The target is a bacterial thioesterase, with this sequence: MNYGGHLGNDAVLSLVHEARVRLFARHGWTELDVGGPGILMVDAAVVYRAEGAWGMTLRVDVAVADLGSRGCDLLYRLSDAASGKEIARAKTGIVFFDYAARRVVHVPDAFRSAFDVP

The starting minibinder has this sequence: SPISVEELSADFRMKKLSYDPEKNIVTRELEIKNGKLIIERYDAEKGKKKRFTLPIKGEVKKIIIEFNIDKNEVKVTIIYKDGTKEEGKLDFN

In silico complex, binder last:
């Protein structure tokens, strides 16, 4: 992804949201349907390591962390694609959610199978 | 190449996630070594985002986030290593 200015909170969270949507899409999911339930974002945190520069292409790496019975963290590293220099880290906390009932549910088997491998 | 969860977790740690189905409340306990705490609600069904950035005024011992789903409200408690704490309630309606 190409970024042409200072990297603020809005820009980081927009980039990580796009990365999350793409990750889910690779598995045939949406944020409303991850093998059944959707997800609800609970919190986010951002750490800046360096300034972004005009025209910089950012690489966003995503990892699933602390997968429990009802949710997990998604961890993100944003780096300059050309140099590999780390620009920022982010975290989003998510829970699995039945939007019709508006209740938290267990992690779907499909999600666990995809990310909880030895 | 992928970055290890251990490296990424150095700045963020989730200590606890719990859910009270009677009250419909999600509780998160976390630590932040560096960075900013952001409470953002994104309701994918409604396509709406609302965001609050919370200042961190010292070294954090623990952050407690209680999301009341029925009220669409978040209570945040920041406990600092010096024993002081801050509390706030964020309304996402």
């Amino acid at each position: 992804m190409n970024y042409g200015g200072h990297l603020g909170n809005d820009a980081v969270l927009s980039l990580v949201h796009e990365a999350r949507v793409r990750l889910f899409a690779r598995h045939g999911w949406t944020e409303l349907d991850v093998g059944g339930p959707g997800i609800l974002m609970v919190d986010a945190a951002v750490v800046y390591r360096a300034e972004g520069a005009w025209g910089m292409t950012l690489r966003v790496d995503v990892a699933v962390a602390d997968l429990g019975s009802r949710g997990c963290d998604l961890l993100y590293r944003l780096s300059d694609a050309a140099s590999g220099k780390e620009i920022a880290r982010a975290k989003t906390g998510i829970v699995f959610f039945d939007y019709a009932a508006r209740r938290v549910v267990h992690v779907p088997d499909a999600f666990r199978s995809a990310f909880d491998v030895p | 190449s992928p970055i290890s969860v251990e490296e990424l977790s150095a700045d963020f740690r989730m200590k606890k996630l719990s859910y009270d189905p009677e009250k419909n409340i999600v509780t998160r306990e976390l630590e932040i070594k560096n960075g900013k705490l952001i409470i953002e609600r994104y309701d994918a069904e409604k396509g709406k985002k609302k965001r609050f950035t919370l200042p961190i005024k010292g070294e954090v011992k623990k952050i407690i986030i209680e999301f009341n789903i029925d009220k669409n409200e978040v209570k945040v408690t920041i406990i600092y290593k010096d024993g002081t704490k801050e509390e706030g309630k964020l309304d996402f309606n």

All structures and binding outcomes described here come from a prediction model, and none has been measured.

What does I65Y, in the binder's fifth strand, do?

The modelled interface stays about the same. Tyrosine rests against target D43 just as isoleucine does, so its ring and hydroxyl seem to find nothing extra to use. The starting design remains the running best.

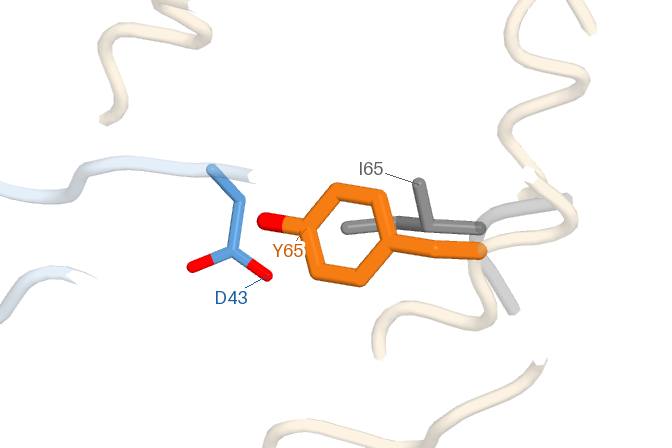
I65Y is shown beside target D43, with the old side chain in gray, the new one in orange and the target in blue. The close-ups each come from a single predicted structure, whose polar contacts are dashed; some don't hold up in repeat predictions, and the text doesn't count them.

How does the binder fare with Y19R, K49Q and F67L, in its first, fourth and fifth strands?

The modelled interface deteriorates sharply, and the mutations are dropped. Binder R19 still touches target R70 and V104 but lacks tyrosine's hydrogen bond to the V104 backbone. Binder Q49 gives up lysine's hydrogen bond to target H17, while L67 keeps target L40 and adds V42. The lost bonds may matter, but this trial cannot separate the three mutations.

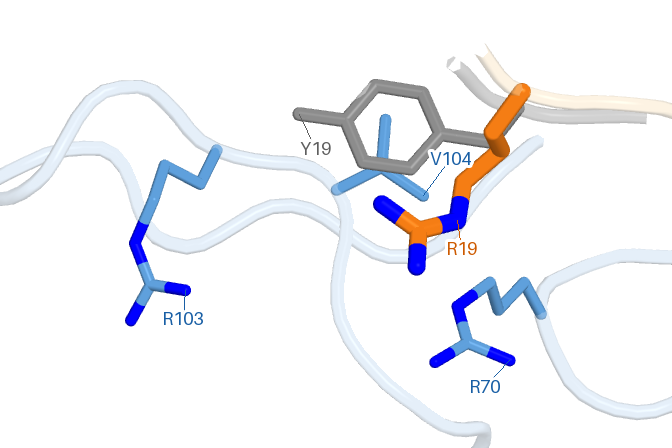
Y19R is shown with target R70, R103 and V104.

What about I3F, in the loop before the binder's helix?

The modelled interface improves, and this design becomes the running best. Isoleucine only grazes target R77, whereas phenylalanine lies against D61, V62, A63 and R77 on the target's strands. The larger, flat side chain probably helps by covering surface that isoleucine cannot reach.

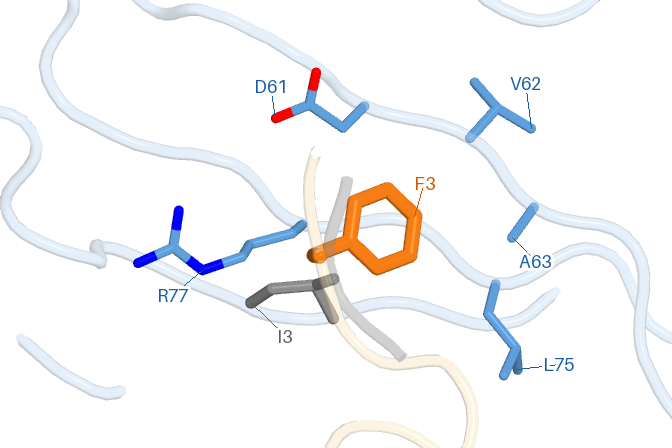
I3F is shown with target D61, V62, A63, L75 and R77.

What follows from E40P in the binder's third strand?

The modelled interface deteriorates, so glutamate stays. Proline keeps the contact with target M41 and adds D43, so the contacts do not explain the result. One possibility is that proline's constrained backbone fits the strand poorly.

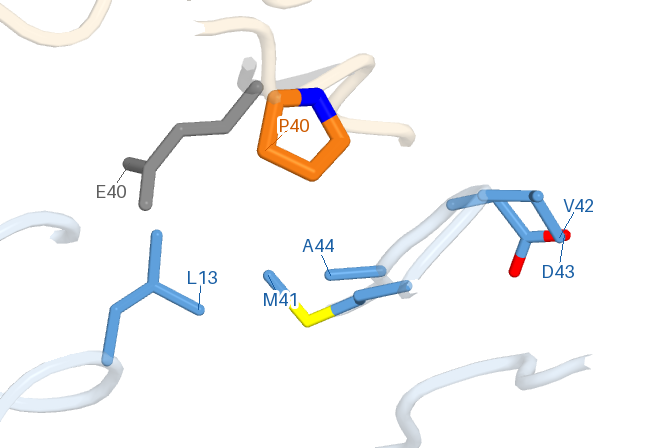
E40P is shown with target L13, M41, V42, D43 and A44.

What if F12I, in the first strand, comes with K36H and R41Y in the third?

This combination is set aside because the modelled interface deteriorates. Binder I12 keeps target A45, V47 and K91 but loses phenylalanine's reach to R89 and A90. Binder H36 retains the backbone bond to target V46 and adds contact with Y48. Binder Y41 trades a hydrogen bond to the target's M41 backbone for one to R102, and touches L40. The losses at binder positions 12 and 41 are both plausible causes.

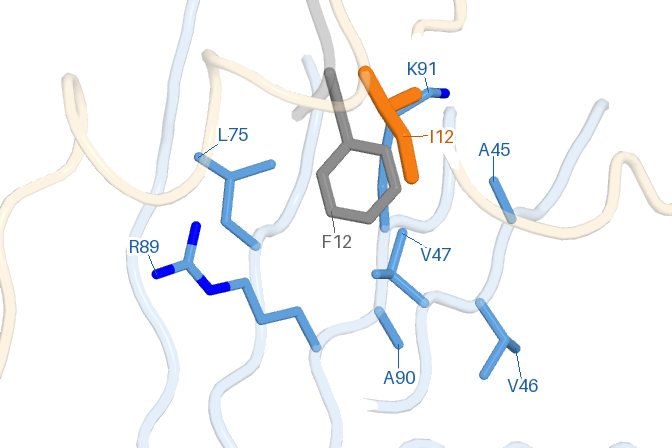
F12I is shown with target A45, V46, V47, L75, R89, A90 and K91.

How do M14L, K36V and T53V, in the first, third and fourth strands, turn out?

Together they improve the modelled interface, and all three join I3F in the running best. Like methionine, binder L14 touches target D66, but it also bonds to D66 through its backbone and reaches C72. Binder V36 keeps the backbone pairing with target V46, and V53, like threonine, only brushes target N9. Leucine may seat its strand better, and valine generally favors strands, but no single mutation can take the credit.

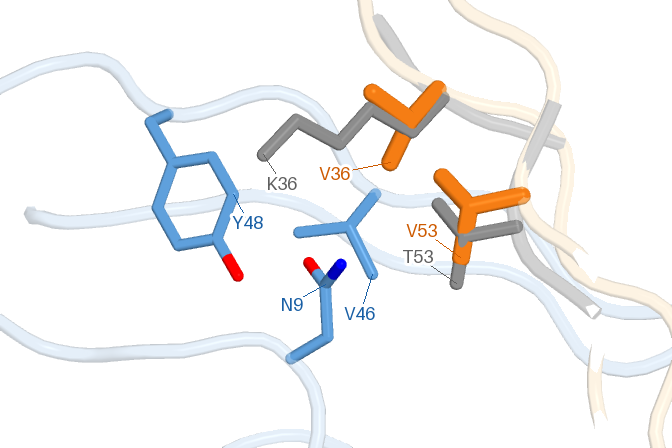
K36V and T53V are shown with target N9, V46 and Y48.

What happens with F12D, L30E and I65R, which put charges in the first, second and fifth strands?

The modelled interface deteriorates greatly, and the binder shifts on the target. Binder D12 holds none of phenylalanine's contacts with target A45, V47, L75, R89, A90 and K91. Binder E30 and R65 replace glancing contacts with salt bridges to target K91 and D43, respectively. These apparently cannot make up for the lost ring, although the trial does not isolate it. None is kept.

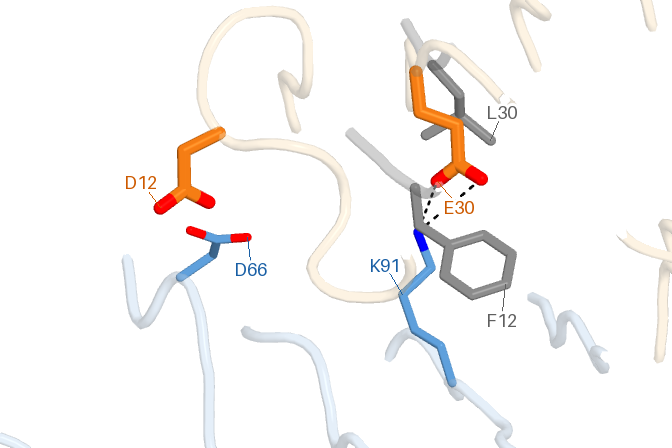
F12D and L30E are shown with target D66 and K91, with the old binder laid onto the new pose.

What does R41W do on its own in the third strand?

It causes a large deterioration in the modelled interface, so arginine stays. Arginine hydrogen-bonds to the backbone of target M41, while tryptophan merely skims target L40, M41 and R102. This spot seems to suit a long, flexible hydrogen-bond donor better than a rigid ring, which also fits the earlier loss of that bond with tyrosine.

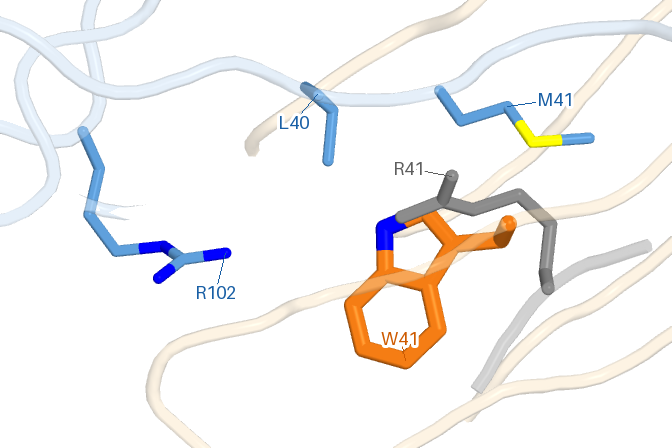
R41W is shown with target L40, M41 and R102.

And F12V in the first strand, with N24W and R28Y in the second?

The modelled interface deteriorates severely, and the binder can no longer be placed reliably, so its new contacts are unknown. In the running best, which is retained, binder N24 bonds to the target's R102 backbone, and binder R28 forms salt bridges with target D43 and D73. Removing those polar groups while shrinking binder F12 may undo several anchors at once.

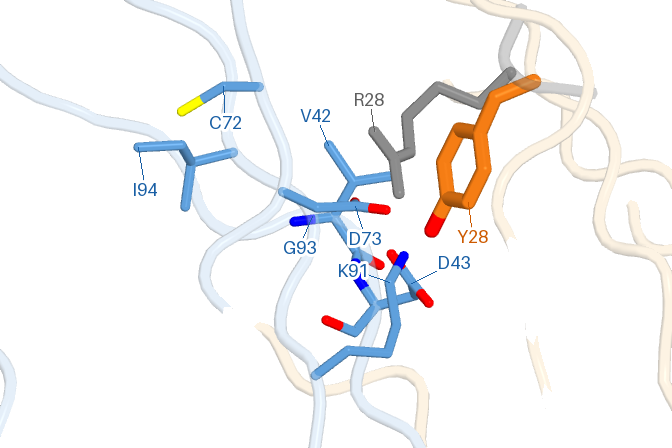
R28Y is shown with target V42, D43, C72, D73, K91, G93 and I94.

What comes of Y19F, which removes a hydroxyl from the first strand?

The modelled interface deteriorates, and tyrosine is kept. Phenylalanine still touches target V104 but cannot hydrogen-bond to its backbone, and the contact with target R70 disappears. Since the side chains differ only by the hydroxyl, that group very likely contributes to the predicted binding.

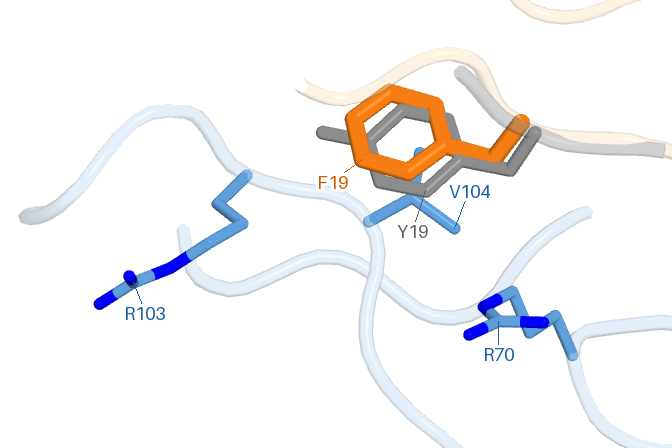
Y19F is shown with target R70, R103 and V104.

How does the design respond to V5D and D11E in the helix, plus L37I in the third strand?

Its modelled interface deteriorates, leaving the running best unchanged. Binder D5 exchanges valine's contact with target A65 for a salt bridge to R77. Binder E11 touches target V47 and keeps the salt bridge to R49, but loses the one to R89. Binder position 37 stays at the margin. The shorter aspartate at 11 may sit better between the two target arginines, though the other mutations could also be responsible.

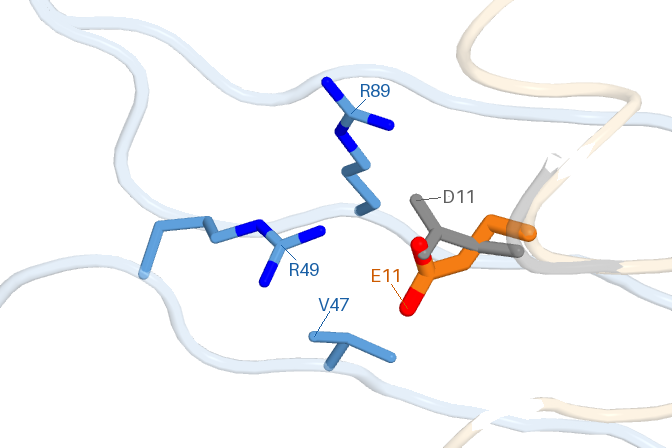
D11E is shown with target V47, R49 and R89.

What is the effect of I38P in the third strand?

The modelled interface deteriorates steeply, and the mutation is discarded. Isoleucine nestles against target N9, L13 and A44, and its backbone hydrogen-bonds to that of A44. Proline touches L13 and A45 but loses this bond. Having no backbone NH to donate, it probably disrupts the pairing between binder and target strands.

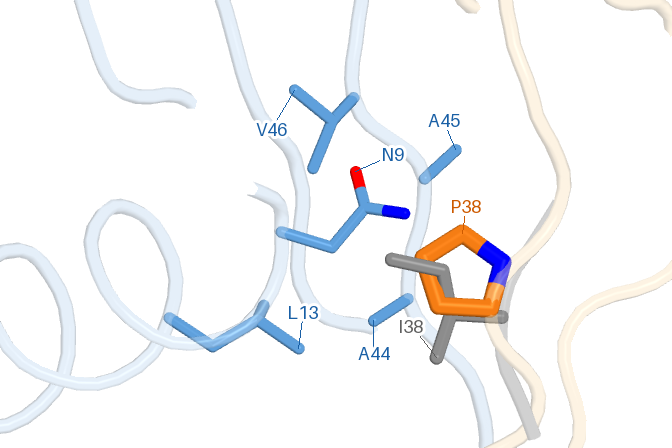
I38P is shown with target N9, L13, A44, A45 and V46.

How does Y19M fare in the first strand?

Here the modelled interface deteriorates greatly, and tyrosine stays. Methionine preserves the contacts with target R70 and V104 but not the hydrogen bond to the V104 backbone. Elsewhere, binder R41 loses its bond to target M41. Touching the same neighbors with a flexible, nonpolar chain appears to be no substitute for tyrosine's ring and hydroxyl.

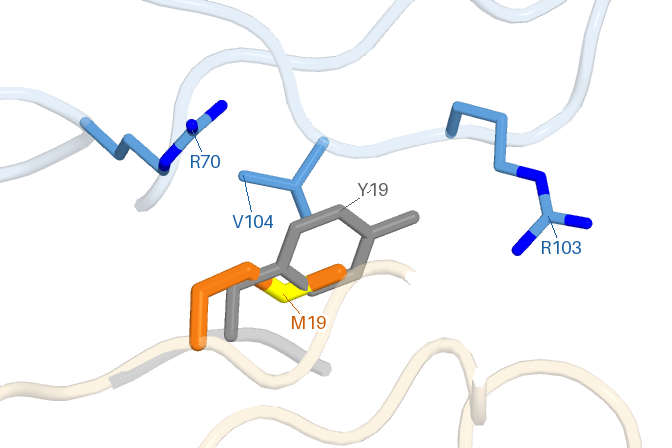
Y19M is shown with target R70, R103 and V104.

What about S1E at the N-terminus, with F12M and Y19E in the first strand?

A large deterioration of the modelled interface rules out the set. Binder E1 loses serine's faint contact with target D61. Binder M12 keeps most of phenylalanine's partners and adds a backbone hydrogen bond to target K91, but misses L75. Binder E19 forms a salt bridge with target R70 while letting go of V104 entirely. That loss matches the other replacements of binder Y19, though its share here is uncertain.

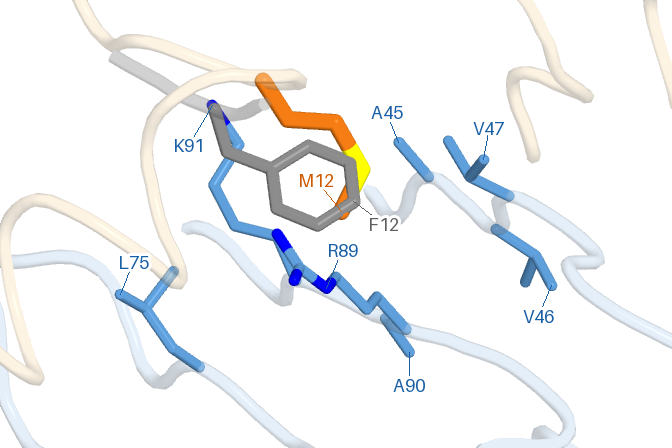
F12M is shown with target A45, V46, V47, L75, R89, A90 and K91.

What if the terminal mutation S1R accompanies Y19W in the first strand and I39R in the third?

The modelled interface deteriorates sharply, and none is carried forward. Binder R1 finds no lasting partner. Binder R39 swaps isoleucine's contact with target D43 for hydrogen bonds to the M41 and V42 backbone. Binder W19 lies against target R103 and V104 but loses R70 and the bond to V104, and nearby binder P21 loses its backbone bond to target R103. The bulkier ring may unsettle this region, but its effect is not isolated.

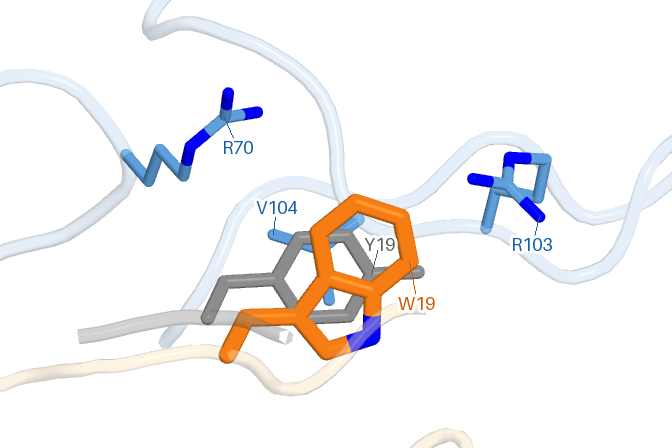
Y19W is shown with target R70, R103 and V104.

What does F12Q do alone in the first strand?

The modelled interface deteriorates by a wide margin, so phenylalanine stays. Glutamine keeps target A45, V47 and K91 and gains a backbone hydrogen bond to K91, but loses L75, R89 and A90. Neighboring binder L14 also loses its bond to target D66 and its contact with C72. This patch of nonpolar residues and long charged side chains seems to prefer a broad hydrophobic ring to a polar amide.

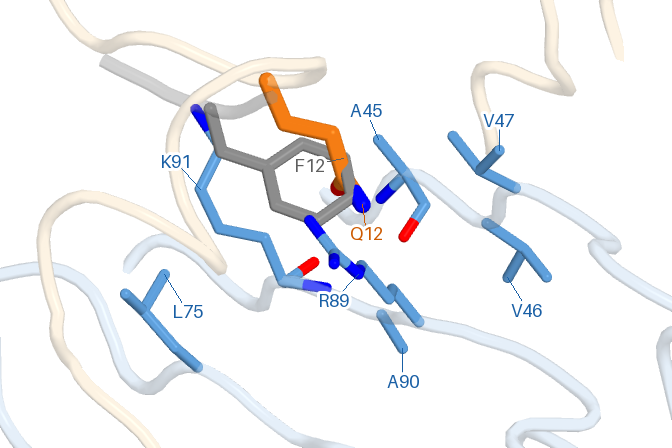
F12Q is shown with target A45, V46, V47, L75, R89, A90 and K91.

Which design is best overall?

It is the one carrying I3F, M14L, K36V and T53V. Its modelled interface is greatly improved over the start and is predicted with confidence.

Its sequence is: SPFSVEELSADFRLKKLSYDPEKNIVTRELEIKNGVLIIERYDAEKGKKKRFVLPIKGEVKKIIIEFNIDKNEVKVTIIYKDGTKEEGKLDFN

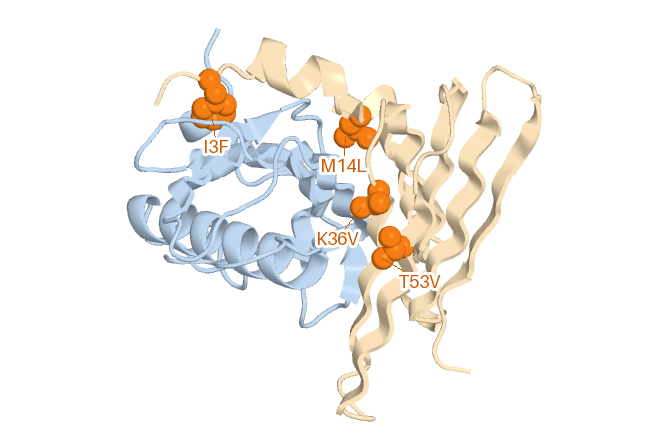
The whole final complex is shown with the target in pale blue, the binder in pale orange and the side chains that differ from the start as orange spheres.

What does this target want from a binder?

The predictions favor three aromatic anchors on the binder: F3 over target D61 to A63 and R77, F12 among target A45, V47, L75 and R89 to K91, and Y19 with its hydroxyl at the target's V104 backbone. They also favor an intact third strand, with binder V36 and I38 pairing with the backbone of target V46 and A44, and binder R41 reaching the backbone of target M41.

Support is less direct for positions changed only in combination. There the predictions lean toward binder L14 beside target D66 and C72, binder D11 between target R49 and R89, binder R28 at target D43 and D73, and binder N24 at target R102.

They disfavor proline at binder positions 38 and 40, a smaller or polar side chain at 12, a bulky ring at 41, and every replacement tried at 19. In these models, new salt bridges do not rescue a design that gives up an aromatic anchor.